Designing a minibinder against Dictyostelium lysozyme 4

The target was probable GH family 25 lysozyme 4 from Dictyostelium discoideum. The site combined a partly hydrophobic helical patch with neighboring strands and loops bearing polar, acidic and aromatic side chains. All structures and effects on binding described here were computed, not measured.

Target sequence: FSGVDISQGSSVGDFQCMLNQGFEFAIIRGYMETGQVDPEVVNSIACAREAGVEYVDTYLFPCFNCGNPQDQGPALVNYLSGYNANYGMVWLDIESSDWSGDQSANVAFFEGLISGLQSVGAHIGVYTSASQWIPIMGGYTGGSEFPLWYANWDGVQSFDDFSAFGGWSTPAIKQYNDGGSNCGVGYDFNWYPN

Starting binder, 68 residues: QTITPEIRAEFDRLSDAFEAAGGSVNNYSEDSSPEVFDAYAPLFEFMRQVQKKLPDVYRALARELRRR

Here is the predicted structure of the unmutated complex.
Amino acid sequence: FSGVDISQGSSVGDFQCMLNQGFEFAIIRGYMETGQVDPEVVNSIACAREAGVEYVDTYLFPCFNCGNPQDQGPALVNYLSGYNANYGMVWLDIESSDWSGDQSANVAFFEGLISGLQSVGAHIGVYTSASQWIPIMGGYTGGSEFPLWYANWDGVQSFDDFSAFGGWSTPAIKQYNDGGSNCGVGYDFNWYPN
Amino acid sequence: QTITPEIRAEFDRLSDAFEAAGGSVNNYSEDSSPEVFDAYAPLFEFMRQVQKKLPDVYRALARELRRR
């Protein structure tokens, strides 16, 4: 199964273009590292569903410097619920060097994000890579109870490259490339086995 | 934003040292050698500082790392 992830507002025509290329799922940015719900997320989810995308999730890019980890999940989920948005998972995007140099503080912030999402009944996953997770979280394994969406841009639709980290022994989704641009918006390339 | 000669030189020095240690962001894992961990730490910190000030430059350099 192939899919896209996107951080730009997208139309029905954009999603129809992606379906015509064989993409079957979409993961749409719902929360921005600026500490705000993405203003495009409701429309993009609705457009994906209208185009016929069967599996639609959202992702949350945390604002570490906002200092309110328990609030960010509810801000997104309650916003989406207010518009009756039809989505599945919320993926926590754990990347970037904006996290602190204190791994214990980072773990506490991550656990606050999880607690916030759980308080509103979200189905949680984690997007990351070993080269991001290890410097940020150190040896912490508490994310491993949630499905892993990992990045490795080798262009290969396979889990054969996966090396265990963070307590994950089996990934759920691979982001295998970036630079998709032929459907009116930028997107990244994702895959999971049948 | 553009990659200045100073940023290019420091990125190349750090990424070359990481590769010379046997490291790649594509094969990085908790089983990586101490040499790989030691070479990656300053590269990660450099990228952290670039991201804070120059997000377009960060994105271009992060793409270079992921492409090998």

In the starting model, a binder loop laid Val25, Asn26, Tyr28 and Glu30 on and around the target's helical patch. Binder helix 2 put Tyr40 and Phe44 against target Pro135, while Arg48 and Gln51 met the target loop around Ser97. From helix 3, Arg63, Arg66 and Arg67 reached the area of target Glu95, Trp153 and Asp178. Each variant was made from the template, meaning the best design so far, and all edits refer to the binder.

1. When it came to Val25Thr + Tyr40Asn + Met47His, predicted binding got far worse. In the template, Val25 and Tyr40 had rested on target Ser131, with Tyr40 also hydrogen bonding to its backbone and covering target Pro135. Met47 had only grazed target Ser97. The variant could not be placed reliably. Losing the tyrosine's reach and ring was a plausible cause, though the edits were not separated.

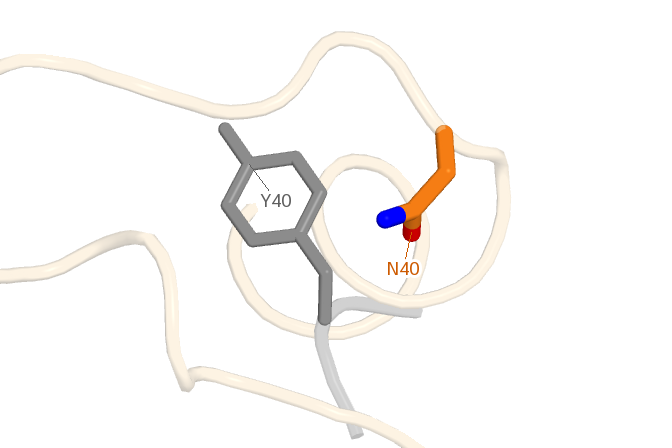
Tyr40Asn is shown with the old binder laid onto the new pose and no target residue near enough to draw; close-ups show old side chains in gray, new ones in orange and target residues in blue. Only one of the repeated predictions is pictured each time, with dashes for its possible hydrogen bonds; the text follows the consensus of the predictions, so the two can differ.

2. What was modeled here was Asn27Gln + Ser29Gly, and it appeared to enhance binding slightly. Neither side chain at binder position 27 held a lasting contact. Ser29 had brushed target Ala130, Ile134, Ser163 and Ala164, and glycine stayed lightly in touch with Ala130 and Ile134. The contacts did not explain the gain, although glycine may have eased the loop's turn. This variant became the template.

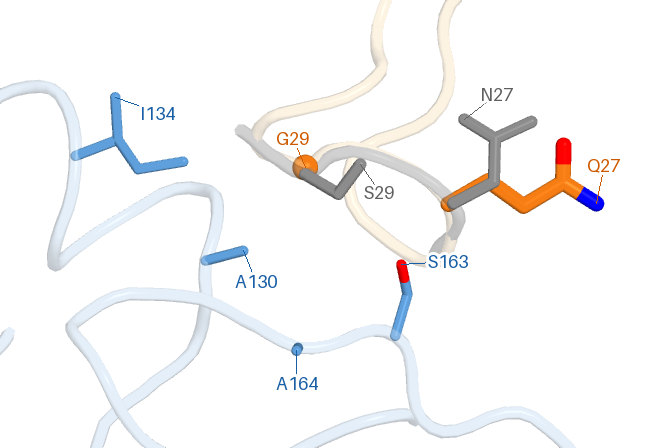
Ser29Gly and Asn27Gln are shown with target Ala130, Ile134, Ser163 and Ala164.

3. The model estimated that Asn26Asp + Tyr28Pro + Gln51Tyr diminished binding greatly. Asn26 had leaned on target Asn152, Tyr28 had covered target Ala130, Ser131 and Ile134, and Gln51 had hydrogen bonded to target Ser96 and the Ser97 backbone. No dependable complex emerged. Proline removed an aromatic face and restricted the backbone, making it a suspect, but the blame could not be assigned.

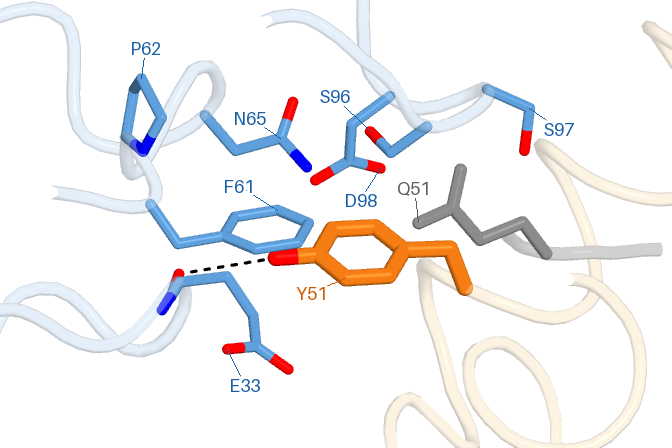
Gln51Tyr is shown with target residues including Glu33, Ser96, Ser97 and Asp98.

4. For Tyr58Gln, predicted binding was higher. The tyrosine on helix 3 had pressed against target Ser96, which glutamine only skimmed. Elsewhere, binder Arg63 settled against target Asp178, while binder Gln51 lost its hydrogen bond to the target Ser97 backbone. A slimmer, flexible side chain may have sat more easily beside this polar loop. The edit was carried forward.

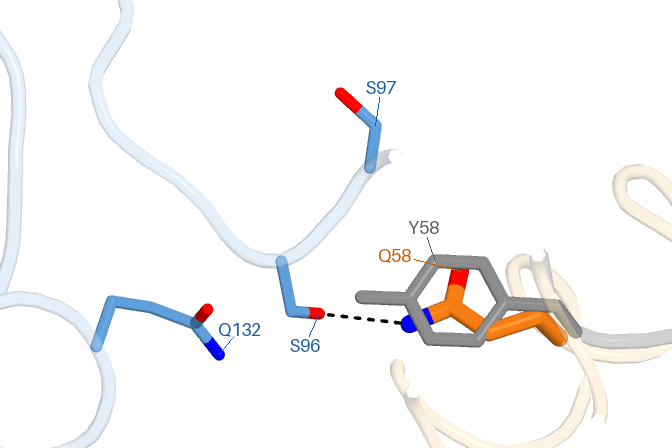
Tyr58Gln is shown with target Ser96, Ser97 and Gln132.

5. The computed verdict on Val25Ser + Arg59His was reduced binding. Serine gave up valine's packing against target Ser131 and only grazed target Asn152. Binder position 59 stayed in marginal contact with target Glu33, and binder Arg67 lost its hydrogen bond to target Asn177. Serine may have been too small to seat the loop, though a histidine effect could not be excluded.

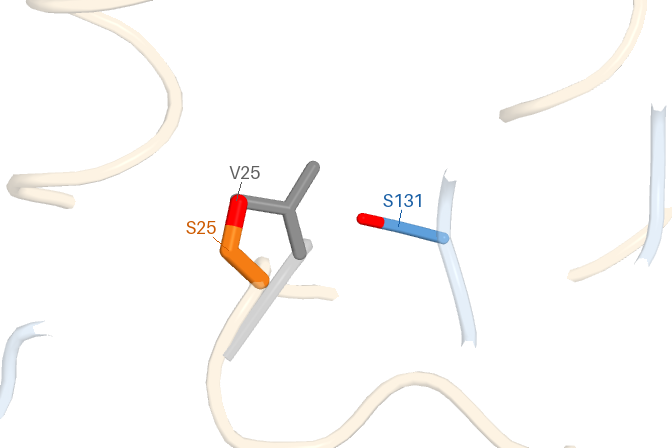
Val25Ser is shown with target Ser131.

6. The modeled grip of the Asn26Gly + Glu30Met variant loosened sharply. In the template loop, Asn26 had met target Asn152, while Glu30 had lain against target Phe165 and hydrogen bonded to the backbone of target Gly166. The variant had no trustworthy placement. Glycine offered no side chain to pack and methionine was a poor hydrogen bond acceptor, so either edit could have unseated the loop.

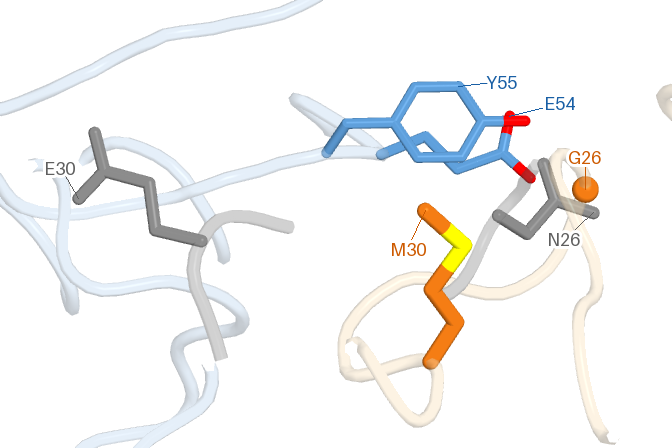
Glu30Met and Asn26Gly are shown with target Glu54 and Tyr55, with the old binder laid onto the new pose.

7. When it came to Asn26Gln + Tyr28Gln + Glu30His, predicted binding got much worse. These edits replaced the loop side chains that had met target Asn152, the helical patch and Phe165, and the binding mode became uncertain. The replacements could all form hydrogen bonds, which suggested that polarity alone was no substitute for the original shapes.

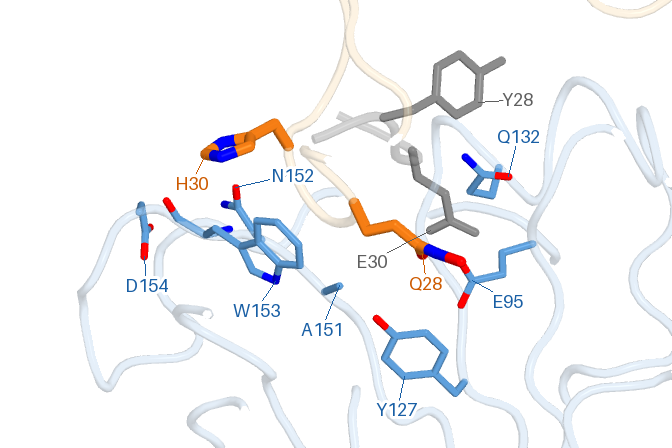
Tyr28Gln and Glu30His are shown with target residues including Glu95, Tyr127, Asn152 and Trp153, with the old binder laid onto the new pose.

8. What was modeled here was Ala20Asp + Gln51Tyr + Ala62Arg, and it appeared to enhance binding. Gln51 had simply rested on target Ser97, whereas tyrosine spread across target Glu33, Ser97 and Asp98 and hydrogen bonded to Glu33. Unlike alanine, Arg62 reached target Glu95, packing against it and forming a salt bridge as binder Arg66 lost its own. Position 20 on helix 1 stayed out of steady contact. A hydroxyl-bearing ring and a long positive side chain both plausibly suited this acidic surface, but neither was isolated. All three edits entered the template, and Tyr51 now looked an unlikely culprit in variant 3.

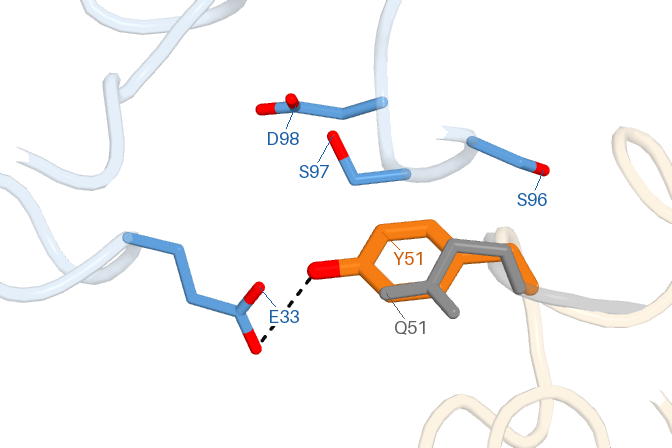
Gln51Tyr is shown with target Glu33, Ser96, Ser97 and Asp98.

9. The model estimated that Phe44Gln diminished binding severely. From helix 2, the phenylalanine had nestled among target Ser96, Gln132, Pro135 and Ile136, and without it no convincing complex formed. As a lone edit, this tied the loss to position 44. A polar amide presumably could not replace the ring against the greasy proline and isoleucine.

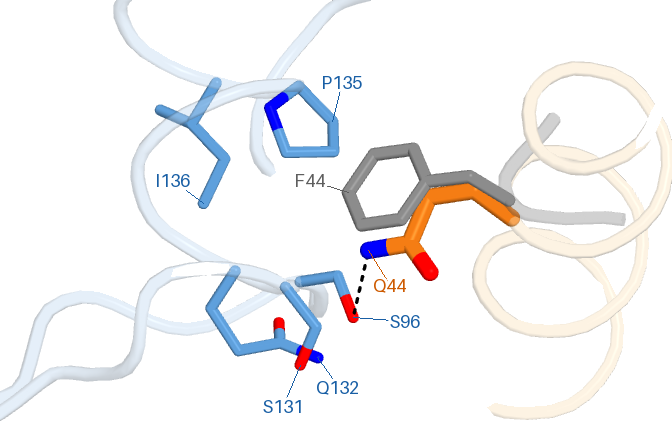
Phe44Gln is shown with target Ser96, Ser131, Gln132, Pro135 and Ile136.

10. For Glu30Lys + Asp31Asn, predicted binding was far lower. Lysine lost glutamate's hold on target Phe165 and the Gly166 backbone, merely brushing target Ile134 and Ala164. Asn31 dropped a faint contact with target Ser163. Further off, binder Arg48 moved from target Ser100 to the Trp99 backbone, binder Tyr51 left target Asp98, and a template salt bridge between binder Arg59 and target Glu33 disappeared. Lysine's inability to accept a backbone hydrogen bond may have contributed.

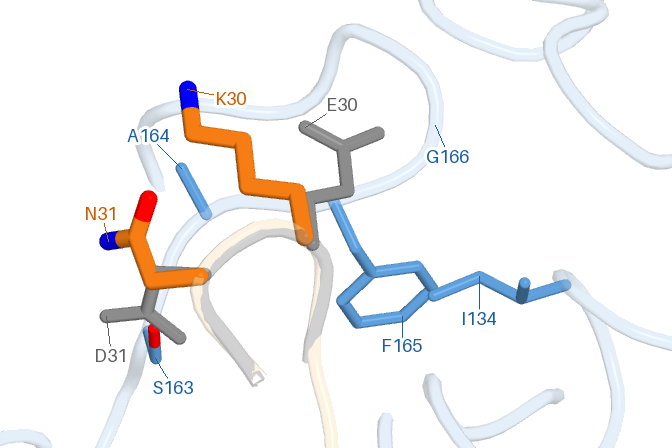
Glu30Lys and Asp31Asn are shown with target Ile134, Ser163, Ala164, Phe165 and Gly166.

11. The computed verdict on Ser15Ala + Tyr51His + Gln58Tyr was essentially unchanged binding. His51 packed less widely than tyrosine, but kept the hydrogen bond to target Glu33 and added one to the target Ser97 backbone. Gln58 had by now been hydrogen bonding to target Ser96 and its backbone, whereas Tyr58 bonded to target Glu95 and Ser96. Position 15 had no lasting contact, and binder Arg62 stopped packing against target Glu95. Gains and losses may have balanced, and the template was kept.

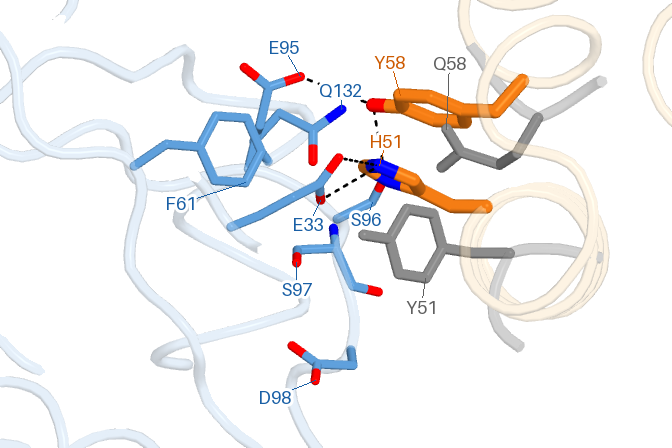
Tyr51His and Gln58Tyr are shown with target residues including Glu33, Glu95, Ser96 and Ser97.

12. The modeled grip of the Val25Gln variant neither tightened nor loosened appreciably. Glutamine exchanged valine's packing against target Ser131 for a hydrogen bond, suggesting that the serine could accept either kind of partner. Binder Arg63 and Arg66 gained salt bridges to target Asp188 and Glu95, respectively, and binder Arg67 bonded to the target Asp178 backbone. These additions brought no clear benefit, and the edit was not retained.

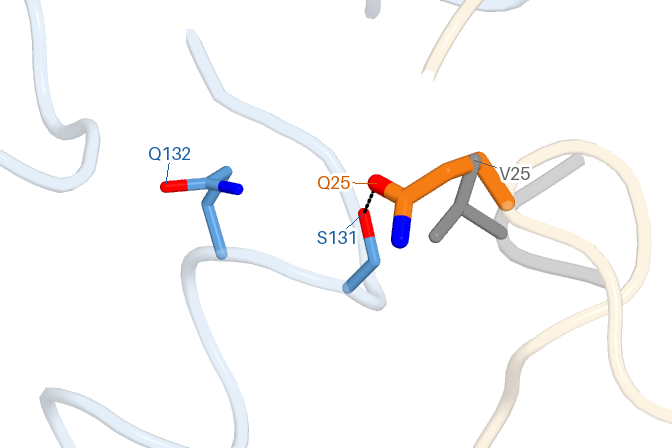
Val25Gln is shown with target Ser131 and Gln132.

13. When it came to Gly29Phe, predicted binding got far worse. The loop glycine had only skimmed target Ala130 and Ile134, and with phenylalanine the binder found no reliable seat. Since serine and glycine had both been accommodated, the likely problem was bulk, which could have crowded the target or distorted the loop.

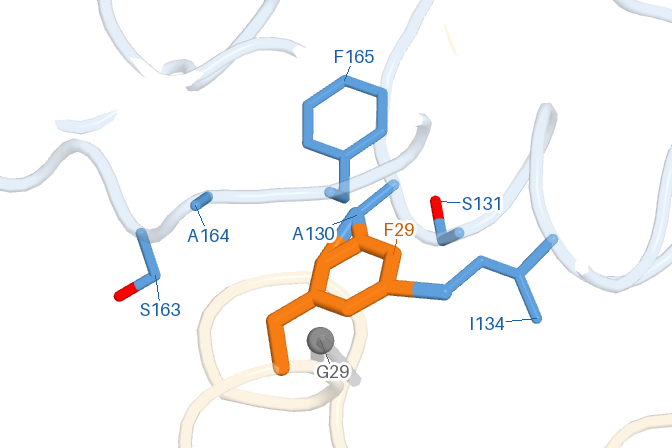
Gly29Phe is shown with target residues including Ala130, Ile134, Ala164 and Phe165.

14. What was modeled here was Arg62His + Arg67Gln, and it appeared to leave binding about the same. His62 traded the salt bridge with target Glu95 for a hydrogen bond to target Gln132. Gln67 lost arginine's bonds to target Asn177 and Asp178. Among other shifts, binder Arg66 and Arg48 gained hydrogen bonds to target Ser129 and the Trp99 backbone, respectively. These may have compensated, so the lost salt bridges seemed replaceable. The template stood.

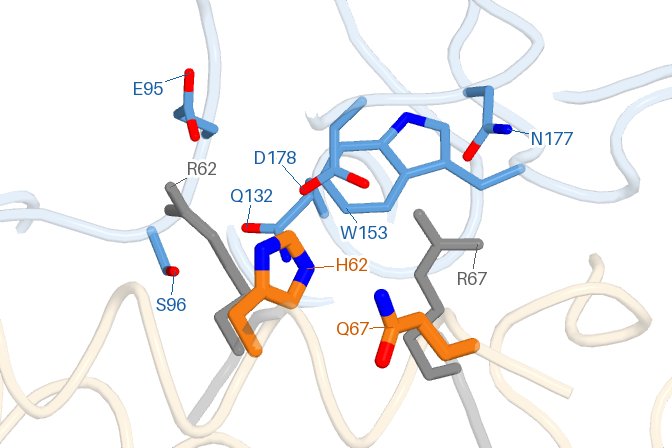
Arg62His and Arg67Gln are shown with target residues including Glu95, Gln132, Asn177 and Asp178.

15. The model estimated that Asn26Met + Tyr28Asp + Arg59Ile diminished binding drastically. Asn26 had touched target Asn152, Tyr28 had covered the helical patch, and Arg59 had paired with target Glu33. No credible arrangement remained. A short, charged aspartate seemed ill suited to target Ala130 and Ile134, although the other edits could also have mattered.

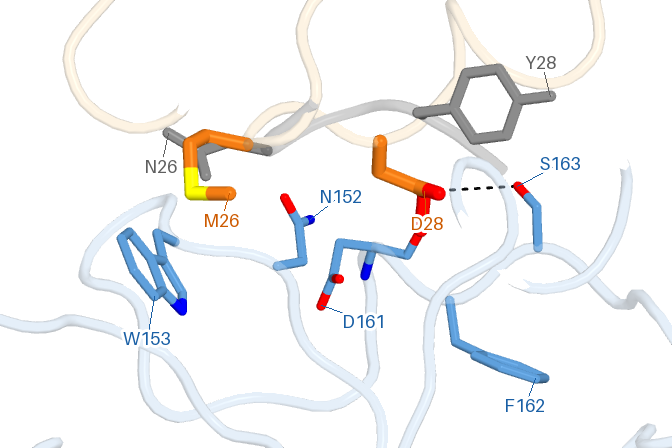
Tyr28Asp and Asn26Met are shown with target Asn152, Trp153, Asp161, Phe162 and Ser163, with the old binder laid onto the new pose.

16. For Tyr28Phe + Gln58Tyr, predicted binding was lower. Phe28 still covered target Ala130, Ser131 and Ile134. Tyr58 lay against target Ser96 without glutamine's hydrogen bonds, and binder Phe44 lost its packing with target Ser96, Gln132 and Ile136. New contacts from binder Arg48 and Tyr51 to the target's Ser96 loop apparently did not make up for this. The result agreed with variant 4, but Tyr58 had been tolerated in variant 11, and the missing hydroxyl at position 28 may also have counted.

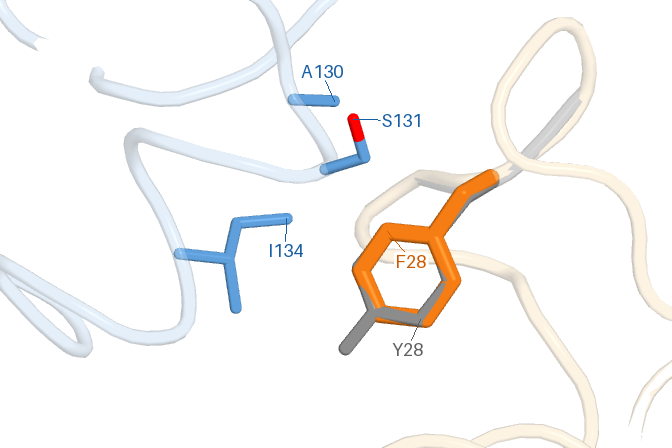
Tyr28Phe is shown with target Ala130, Ser131 and Ile134.

17. The computed verdict on Asp31Thr was greatly reduced binding. Asp31 had made only glancing contact with target Ser163, yet the variant could not be positioned with confidence. The contacts did not explain so large a loss. Aspartate may have supported a loop shape that the branched, neutral threonine did not.

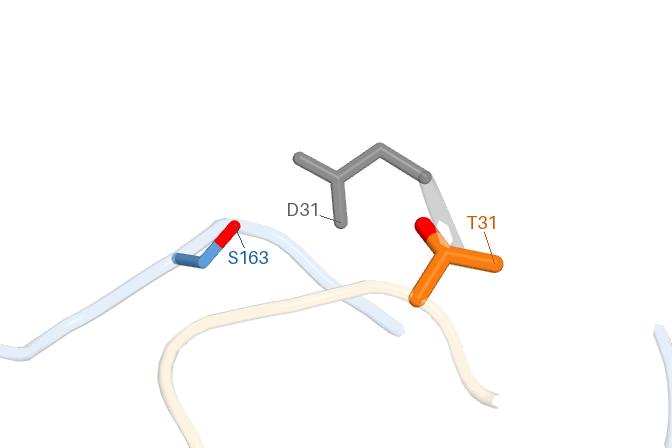
Asp31Thr is shown with target Ser163.

The best design overall was variant 8, carrying Ala20Asp + Asn27Gln + Ser29Gly + Gln51Tyr + Tyr58Gln + Ala62Arg. Its predicted binding was far better than that of the start, and its interface was modeled with confidence.

Final sequence: QTITPEIRAEFDRLSDAFEDAGGSVNQYGEDSSPEVFDAYAPLFEFMRQVYKKLPDVQRALRRELRRR

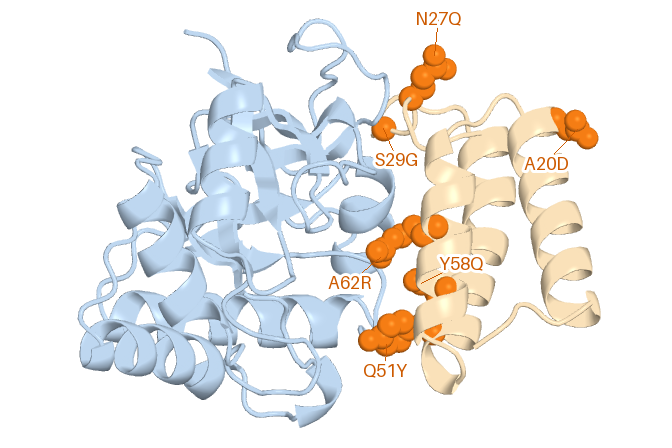
The whole final complex is shown with the target in pale blue, the binder in pale orange and the side chains that differ from the start as orange spheres.

Overall, the predictions favored aromatic cover of the target's helical patch. The evidence was clearest for binder Phe44, since Tyr28 and Tyr40 were only changed alongside other residues. In the binder loop they favored valine or glutamine at 25, a small residue at 29 and aspartate at 31. Combined edits also argued for keeping Asn26, and Glu30 as a partner for the target Gly166 backbone.

Toward the target's polar, acidic surface, they favored a hydrogen-bonding ring at binder position 51, glutamine at 58 and arginines along helix 3, although Arg62 and Arg67 tolerated polar replacements. The changes to avoid, on these predictions, were swapping the patch-covering aromatics for small or polar residues, adding bulk at 29, and disturbing the acidic pair at 30 and 31.